# Designing a minibinder against the HERC2 DOC domain

The target is the DOC domain of the probable E3 ubiquitin-protein ligase HERC2 from Drosophila melanogaster.

Target sequence: TSATLPSLGDSCSQMPPSDLIEDWSRCIRSLTVSSNEAAAKHLLNGSNQPWQSCSSGPCRHWIRLELHDRILVHSLTLKVSPEDHSHMPSLLEIRVGDCVDSLKEYTWIPVPAGASRVLLMQQVPTYYPWVEVVVKQCQNNGIQCKIHGIKFVGRRQQPDLQHILANAQFLASEYSAGV

Starting binder sequence: SSIAEERFRPALDIVIERLVEEGYPVEEAIEIAEQLAERFIAAGPGLSPEKALEIFERALEESEEEDRRRRRRRNQ

Backbone model:
């Protein structure tokens, strides 16, 4: 008899979400786009309206996220619509880096024609202050793209609270000794 | 003690607000502020709340600068 058999459903439960941050404003310092800046707000506010790039803008369409200090990407998901036909992405490049002027390739992600959500990044252990999503191709060789949203879930990089507290303690004791 | 913390309360409220601006959760910012109060109290009665706030700002900036240096090294 197995009196301590863990339920597969229970043992497969995700970690408690207490260290996950779903409020994008606590994770993302800025969001910029390659074109059509007025619609960029639709990417994060949960509206059903898409961001659509302009045909007369840059040759490459991108969405760029600046993360708050010490925020790690737990998950980054792009919402797309197969009903957008040639405006639906088919190939994405994710770029990351410390400086916006020197971003590096992180990965490439093909997008199947029937997809509605595309997982771009998951459980990233490295802090990147900049994350950029580049649309390399659209379905049917389209030249504009539509993105219906971004879902960002962050995790605070294990903060070194002891550094802050130790620095403050040192400065306070130095002040008391020097005064 | 909570009585000793009241001396620093206006400065700690500012500390909490500043940490939230930097992206820390409110609950964590409160915990940090309370631990800072303990350090300030331990430093002695000559440390004013205004000076304690100046010390916090320096401590935060030094910690963030070190993180930027570590991040830059890692990404090169």
């Amino acid at each position: 008899t197995s009196a301590t058999l863990p339920s597969l459903g229970d043992s497969c439960s995700q970690m408690p979400p207490s260290d996950l941050i779903e409020d994008w404003s606590r994770c993302i310092r800025s969001l910029t786009v390659s074109s059509n800046e007025a619609a960029a707000k639709h990417l994060l506010n949960g509206s059903n309206q898409p961001w659509q790039s302009c045909s007369s803008g840059p040759c490459r369409h991108w969405i760029r996220l600046e993360l708050h200090d010490r925020i790690l990407v737990h998950s980054l998901t792009l919402k797309v619509s197969p009903e957008d036909h040639s405006h639906m992405p088919s190939l994405l490049e994710i770029r990351v880096g410390d400086c916006v002027d020197s971003l590096k390739e992180y990965t490439w992600i093909p997008v199947p024609a029937g997809a509605s959500r595309v997982l771009l990044m998951q459980q990233v252990p490295t802090y990147y202050p900049w994350v950029e999503v580049v649309v390399k191709q659209c379905q049917n060789n389209g030249i504009q793209c539509k993105i219906h949203g971004i879902k960002f879930v962050g995790r605070r990089q294990q903060p070194d609270l002891q550094h802050i507290l130790a620095n403050a303690q040192f400065l306070a004791s130095e002040y008391s000794a020097g005064v | 003690s909570s009585i000793a913390e009241e001396r620093f309360r206006p400065a700690l409220d500012i500390v909490i607000e500043r940490l939230v601006e930097e992206g820390y959760p409110v609950e964590e910012a409160i915990e940090i502020a309370e631990q800072l109060a303990e350090r300030f109290i331990a430093a002695g009665p000559g440390l004013s709340p205004e000076k304690a706030l100046e010390i916090f700002e320096r401590a935060l900036e030094e910690s963030e600068e070190e993180d930027r240096r570590r991040r830059r090294r890692r990404n090169q």

Every structure and outcome described here is a computer prediction, and none has been measured in the laboratory.

1. What happens when the starting binder takes Y24D+E62T, putting an acid in the loop after helix 1 and removing one from helix 3? Computed binding goes down, so the starting design remains the incumbent, the best design so far. Neither version settles into a reliable position on the target, which leaves no contacts to explain the drop.

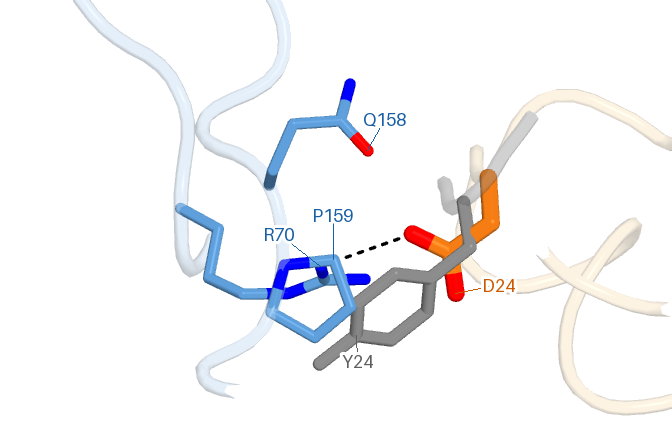
Y24D near target R70, Q158 and P159, with the old binder laid onto the new pose, the old side chain in gray, the new one in orange and target residues in blue. Here and below, any dashes link polar atoms that lie close in one sampled model; only those that persist from model to model count as bonds in the text.

2. How does a neutral amide at the same loop position fare alongside two helix 3 swaps, in Y24Q+S63L+R74H? It ranks about level with the incumbent, and the swaps are set aside. The binder's placement is still uncertain, so there is no telling what the new side chains face.

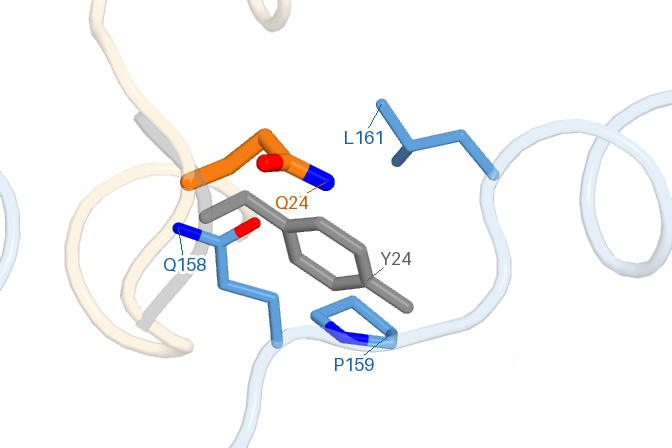
Y24Q beside target Q158, P159 and L161, with the old binder superimposed on the new pose.

3. Does K51F+R71K, trading one helix 3 charge for an aromatic ring while conserving another, make a difference? The prediction hardly moves, and the starting design stays. Once again there is no trustworthy arrangement of the complex to interpret.

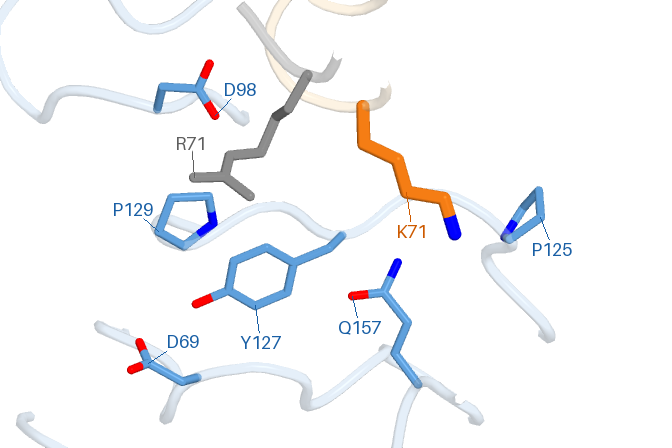
R71K among target residues including D98, P125, Y127 and Q157.

4. What about E27D+S63A+D67Q, which shortens an acid in helix 2 and removes a hydroxyl and a charge from helix 3? This design comes out ahead in the prediction and becomes the incumbent. The binder now has a pose clear enough to read. Its A63 and Q67 both rest against target P159, and Q67 hydrogen-bonds to the backbone of target Q158, while D27 makes no lasting contact. A methyl group suits the nonpolar ring of a proline, and glutamine reaches farther than aspartate, so the helix 3 swaps are plausible contributors, though neither is tested alone.

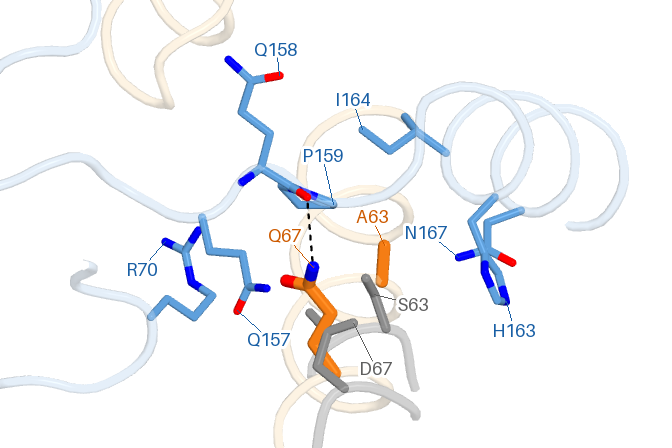
S63A+D67Q with target Q157, Q158, P159 and their neighbors.

5. What does Y24F do, when it removes only the hydroxyl from the binder's loop tyrosine? Computed binding is essentially unchanged, and Y24 stays. The tyrosine lies against target Q158 and L161 and hydrogen-bonds to the backbone of P159. Phenylalanine gives up that bond but still touches target Q158, P159 and I164. Elsewhere, binder E22 loses a salt bridge to target R156 as the backbone of binder E21 gains a hydrogen bond to it. The hydroxyl appears dispensable, although such shifts may be compensating for it.

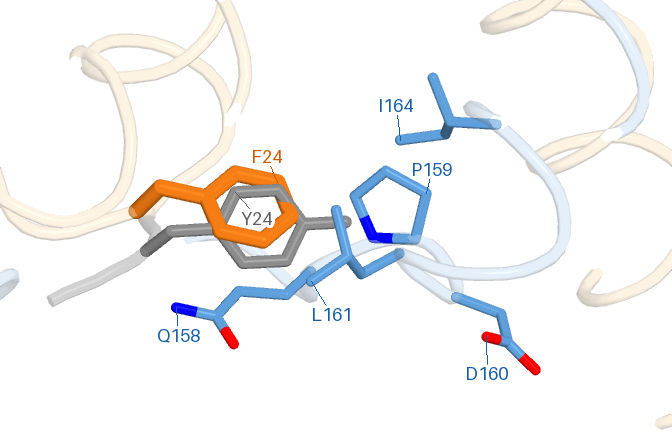
Y24F beside target Q158, P159, D160, L161 and I164.

6. Where does P25E+E62M land, with an acid added to the loop and another replaced by methionine in helix 3? It ranks slightly higher, and both swaps are carried forward. Binder E62 only grazes target N167 and L171, whereas M62 settles against both. Position 25 has no consistent contact before or after, and binder E22 loses its salt bridge to target R156. A flexible, nonpolar side chain probably suits the target leucine better than a carboxylate does, but the small gain belongs to the pair.

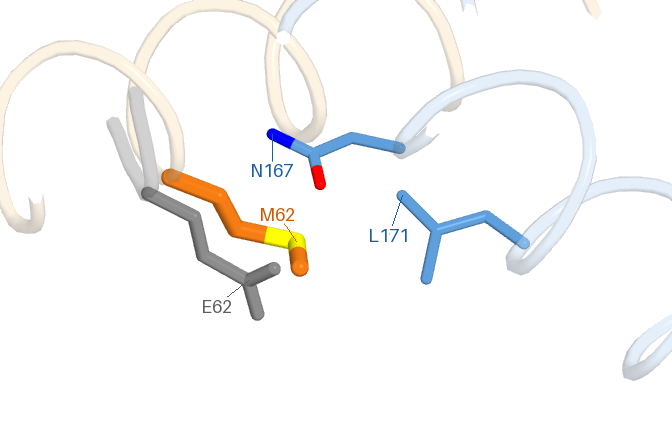
E62M next to target N167 and L171.

7. How does the design respond to large aromatics in helices 1 and 3, through E21Y+R68W? The prediction is roughly a tie, so the incumbent holds. Binder E21 only brushes target S18 and D19, and binder R68 does the same to target D69 and R70. In their place, Y21 hydrogen-bonds to target R26 and W68 leans on target Y127. However, binder R71 loses its own contact with Y127, and binder Y24 loses target Q158. The new contacts may simply offset the lost ones.

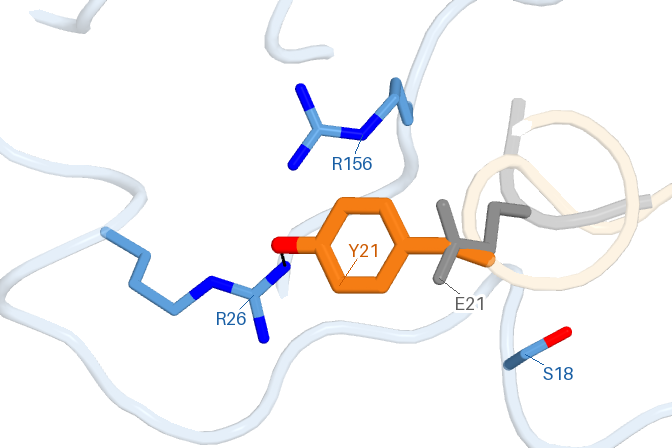
E21Y with target S18, R26 and R156.

8. What if a shorter acid in helix 1 accompanies the loop phenylalanine, as E22D+Y24F? Computed binding stays about where it is, and neither swap is kept. Binder E22 forms a salt bridge with target R70, while D22 sits against target R156 instead. F24 keeps a ring against target Q158, P159 and L161. The bridge to R70 therefore seems not to be essential, at least while position 22 remains an acid near an arginine.

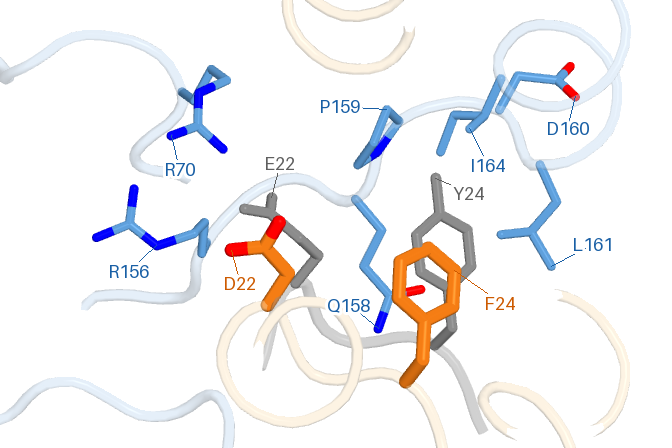
E22D+Y24F with target residues including R70, R156, Q158, P159 and L161.

9. Is I32A+E64I, which trims a helix 2 side chain and makes a helix 3 position hydrophobic, expected to help or hurt? It is expected to help, and it becomes the incumbent. Binder A32 still touches target L161, as I32 does. Binder I64 gives up the salt bridge that E64 makes with target R70, but stays against that arginine and also reaches target P159. Arginine has a hydrocarbon stem as well as a charged tip, and that stem and the proline may together offer isoleucine a nonpolar patch. This step cannot separate the two swaps.

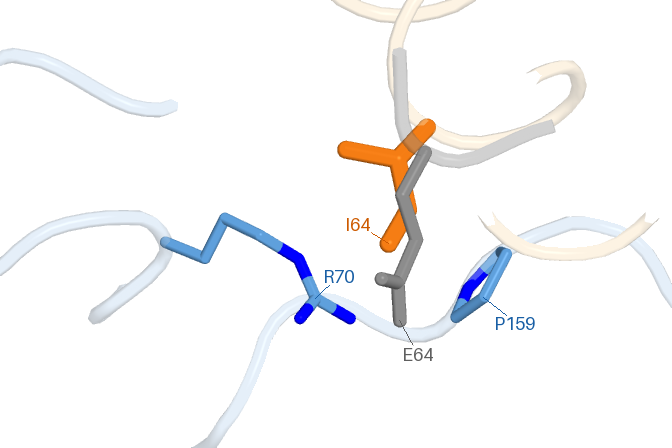
E64I beside target R70 and P159.

10. What follows from reversing a charge late in helix 3 with R71E? Computed binding goes up, and the swap joins the incumbent. Binder R71 forms a salt bridge with target D98 and touches Y127. E71 instead lies against target T126 and Y127 and hydrogen-bonds to both Q157 and the Y127 backbone, while binder Q67 loses its bond to the backbone of target Q158. As the only swap, R71E earns the credit. The likely reason is that a carboxylate can accept hydrogen bonds from backbone and side-chain amides, which arginine's side chain cannot.

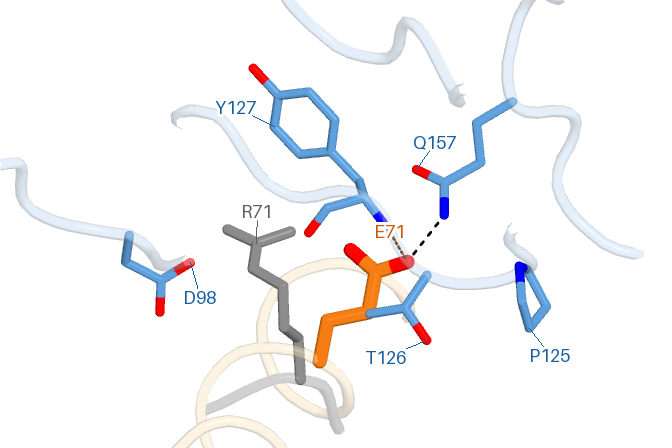
R71E among target D98, P125, T126, Y127 and Q157.

11. How does Y24Q+E25L+L60I compare, with two loop changes and a differently branched side chain in helix 3? It finishes about even in the prediction and is not adopted. Binder Q24 preserves the tyrosine's hydrogen bond to the backbone of target P159 and its contact with L161. L25 gives up the hydrogen bond that E25 now makes to target S18, and I60 keeps target I164 while adding P159. Binder A63 gains contacts along the target helix as binder R39, F40 and M62 lose some, so the changes may cancel.

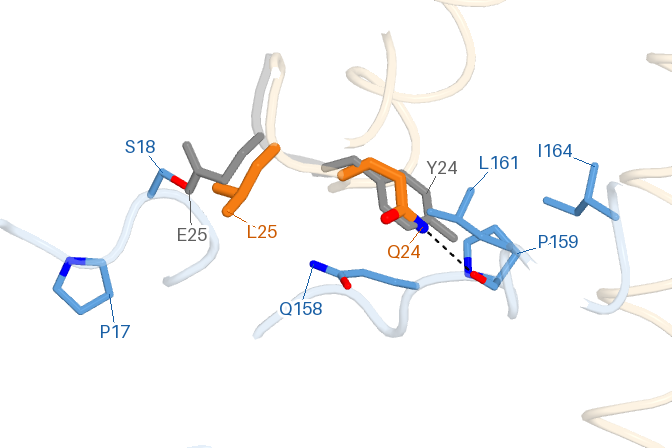
Y24Q+E25L near target residues including S18, Q158, P159 and L161.

12. Does it matter if helix 3 carries a neutral polar side chain at position 64, through I64Q? The design ranks lower, so I64 stays. Both side chains touch target R70 and P159, and the partners alone do not explain the drop. Among other shifts, binder E22 loses its salt bridge to target R70, and the backbone of binder G23 loses its hydrogen bond to target Q158. Read with step 9, this suggests that the site prefers a hydrophobic side chain to a polar one.

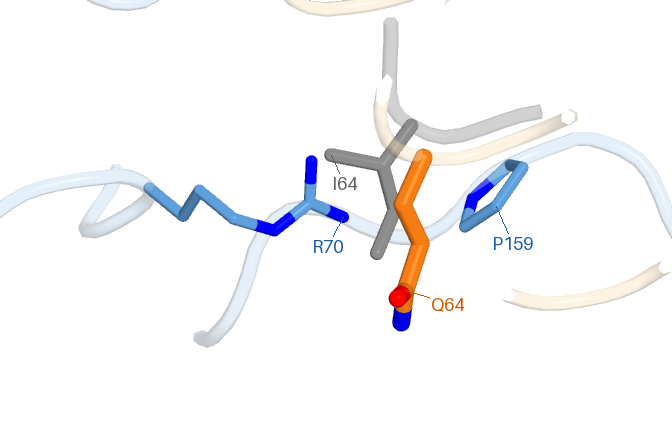
I64Q alongside target R70 and P159.

13. What comes of A37G+E66Q+R68E, which puts glycine in helix 2 and alters two charges in helix 3? The combination comes out behind in the prediction and is dropped. Binder Q66 gains a hydrogen bond to target N167, but E68 only skims target R70, whereas R68 rests on target Y127. Binder E22 and I64 also lose their interactions with R70. Position 37 has no stable contact either way, though glycine tends to destabilize helices. Either a looser helix or the disturbance around R70 could be responsible.

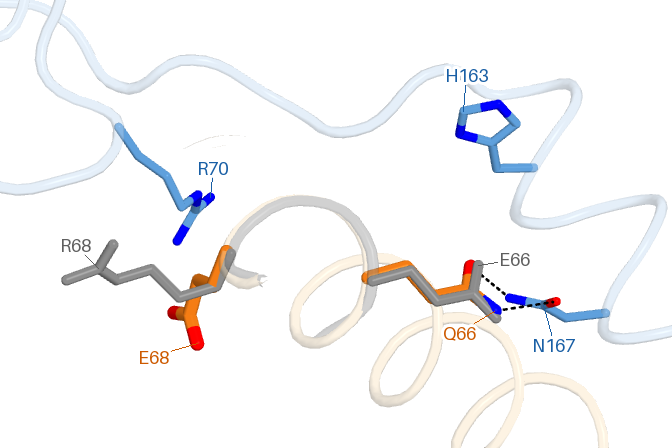
E66Q+R68E with target R70, H163 and N167, the old binder overlaid on the new pose.

14. And if the helix 1 acid at position 22 becomes an aromatic, with E22Y? Computed binding falls, and the incumbent keeps E22. The tyrosine lies against target R70 and R156, and its backbone hydrogen-bonds to Q158, but the salt bridge to R70 is gone. Farther away, binder E71 and N75 lose hydrogen bonds to target Q157 and D98, respectively. Since D22 is tolerated without that bridge in step 8, the cost more likely comes from losing the charge altogether or from extra bulk shifting the binder.

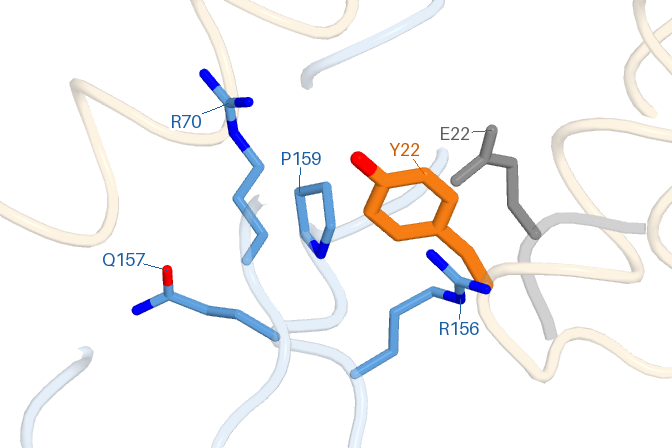
E22Y with target R70, R156, Q157 and P159.

15. What is the effect of R72F+Q76E, at the end of helix 3 and the binder's last residue? The pair is expected to hurt and is left out. Binder R72 and Q76 have only glancing contact with target D98 and K104, respectively, and their replacements have no steady partner, so local contacts explain little. The effect may be indirect: binder E22 loses its bridge to target R70, binder R68 comes close to that like-charged arginine, and the hydrogen bonds from binder E71 and N75 to target Q157 and D98 disappear.

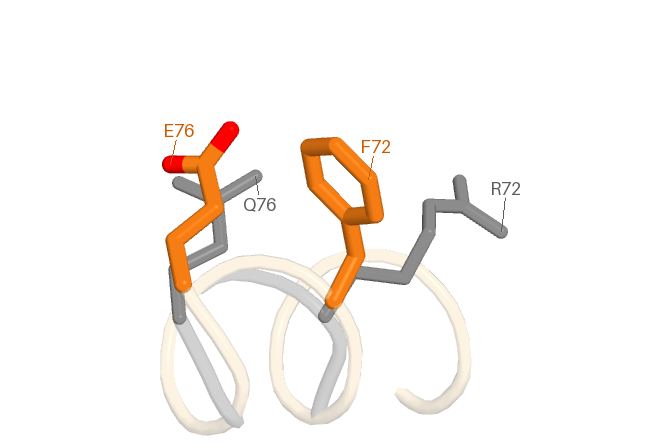
R72F+Q76E with the old binder laid onto the new pose and no target residue near enough to draw.

16. How does the binder do when M62E+E71R restores two of its original helix 3 residues? It ranks lower, and M62 and E71 remain. E62 makes only faint contact with target N167, where methionine covers both N167 and L171. R71 regains the salt bridge to target D98 but lacks the hydrogen bonds to Q157 and the Y127 backbone. The result agrees with steps 6 and 10, although it does not show what each reversal costs.

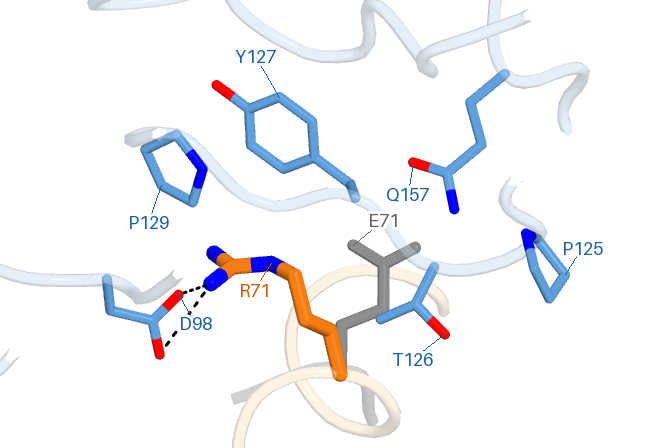
E71R among target residues including D98, T126, Y127 and Q157.

The best design overall is the incumbent from step 10, which carries P25E+E27D+I32A+E62M+S63A+E64I+D67Q+R71E. It ranks far higher than the start, and its interface is predicted with moderate confidence.

Final binder sequence: SSIAEERFRPALDIVIERLVEEGYEVDEAIEAAEQLAERFIAAGPGLSPEKALEIFERALEMAIEEQRRRERRRNQ

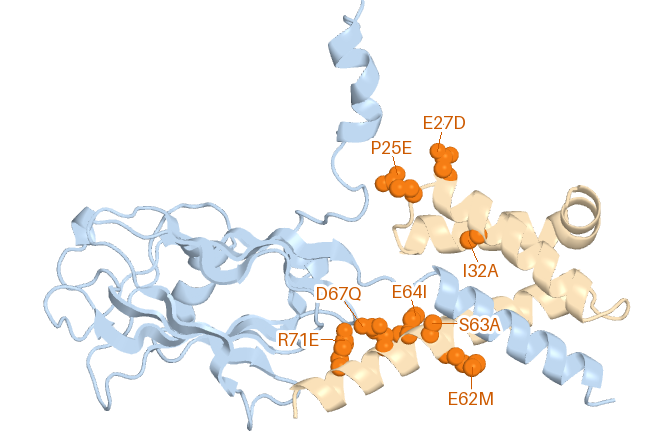
The whole final complex, with the target in pale blue, the binder in pale orange and side chains that differ from the start as orange spheres.

The predictions favor a binder that covers the target helix from L161 to S176 with largely nonpolar surface. Binder L19, A32, L36, F40, A43, L47, I55, F56, A59 and L60 supply much of it, though most are never varied. At its edges, the favored designs have methionine at 62 against target L171, alanine at 63 against target P159, and a hydrophobic side chain at 64 against target R70 and P159. Of these three, only I64 is supported by a single swap. M62 and A63, like the neutral Q67 beside target Q157, arrive together with other changes.

Among polar contacts, the predictions most clearly favor glutamate at binder position 71, hydrogen-bonded to target Q157 and the Y127 backbone, and an acid at 22 near target R70 and R156. Position 24 is more forgiving, with tyrosine, phenylalanine and, alongside other swaps, glutamine ranking about alike. The predictions argue against arginine at 71, glutamine at 64 and tyrosine at 22, and against A37G+E66Q+R68E and R72F+Q76E as combinations. They also caution against keeping a salt bridge for its own sake, since the higher-ranking designs give one up at both 64 and 71.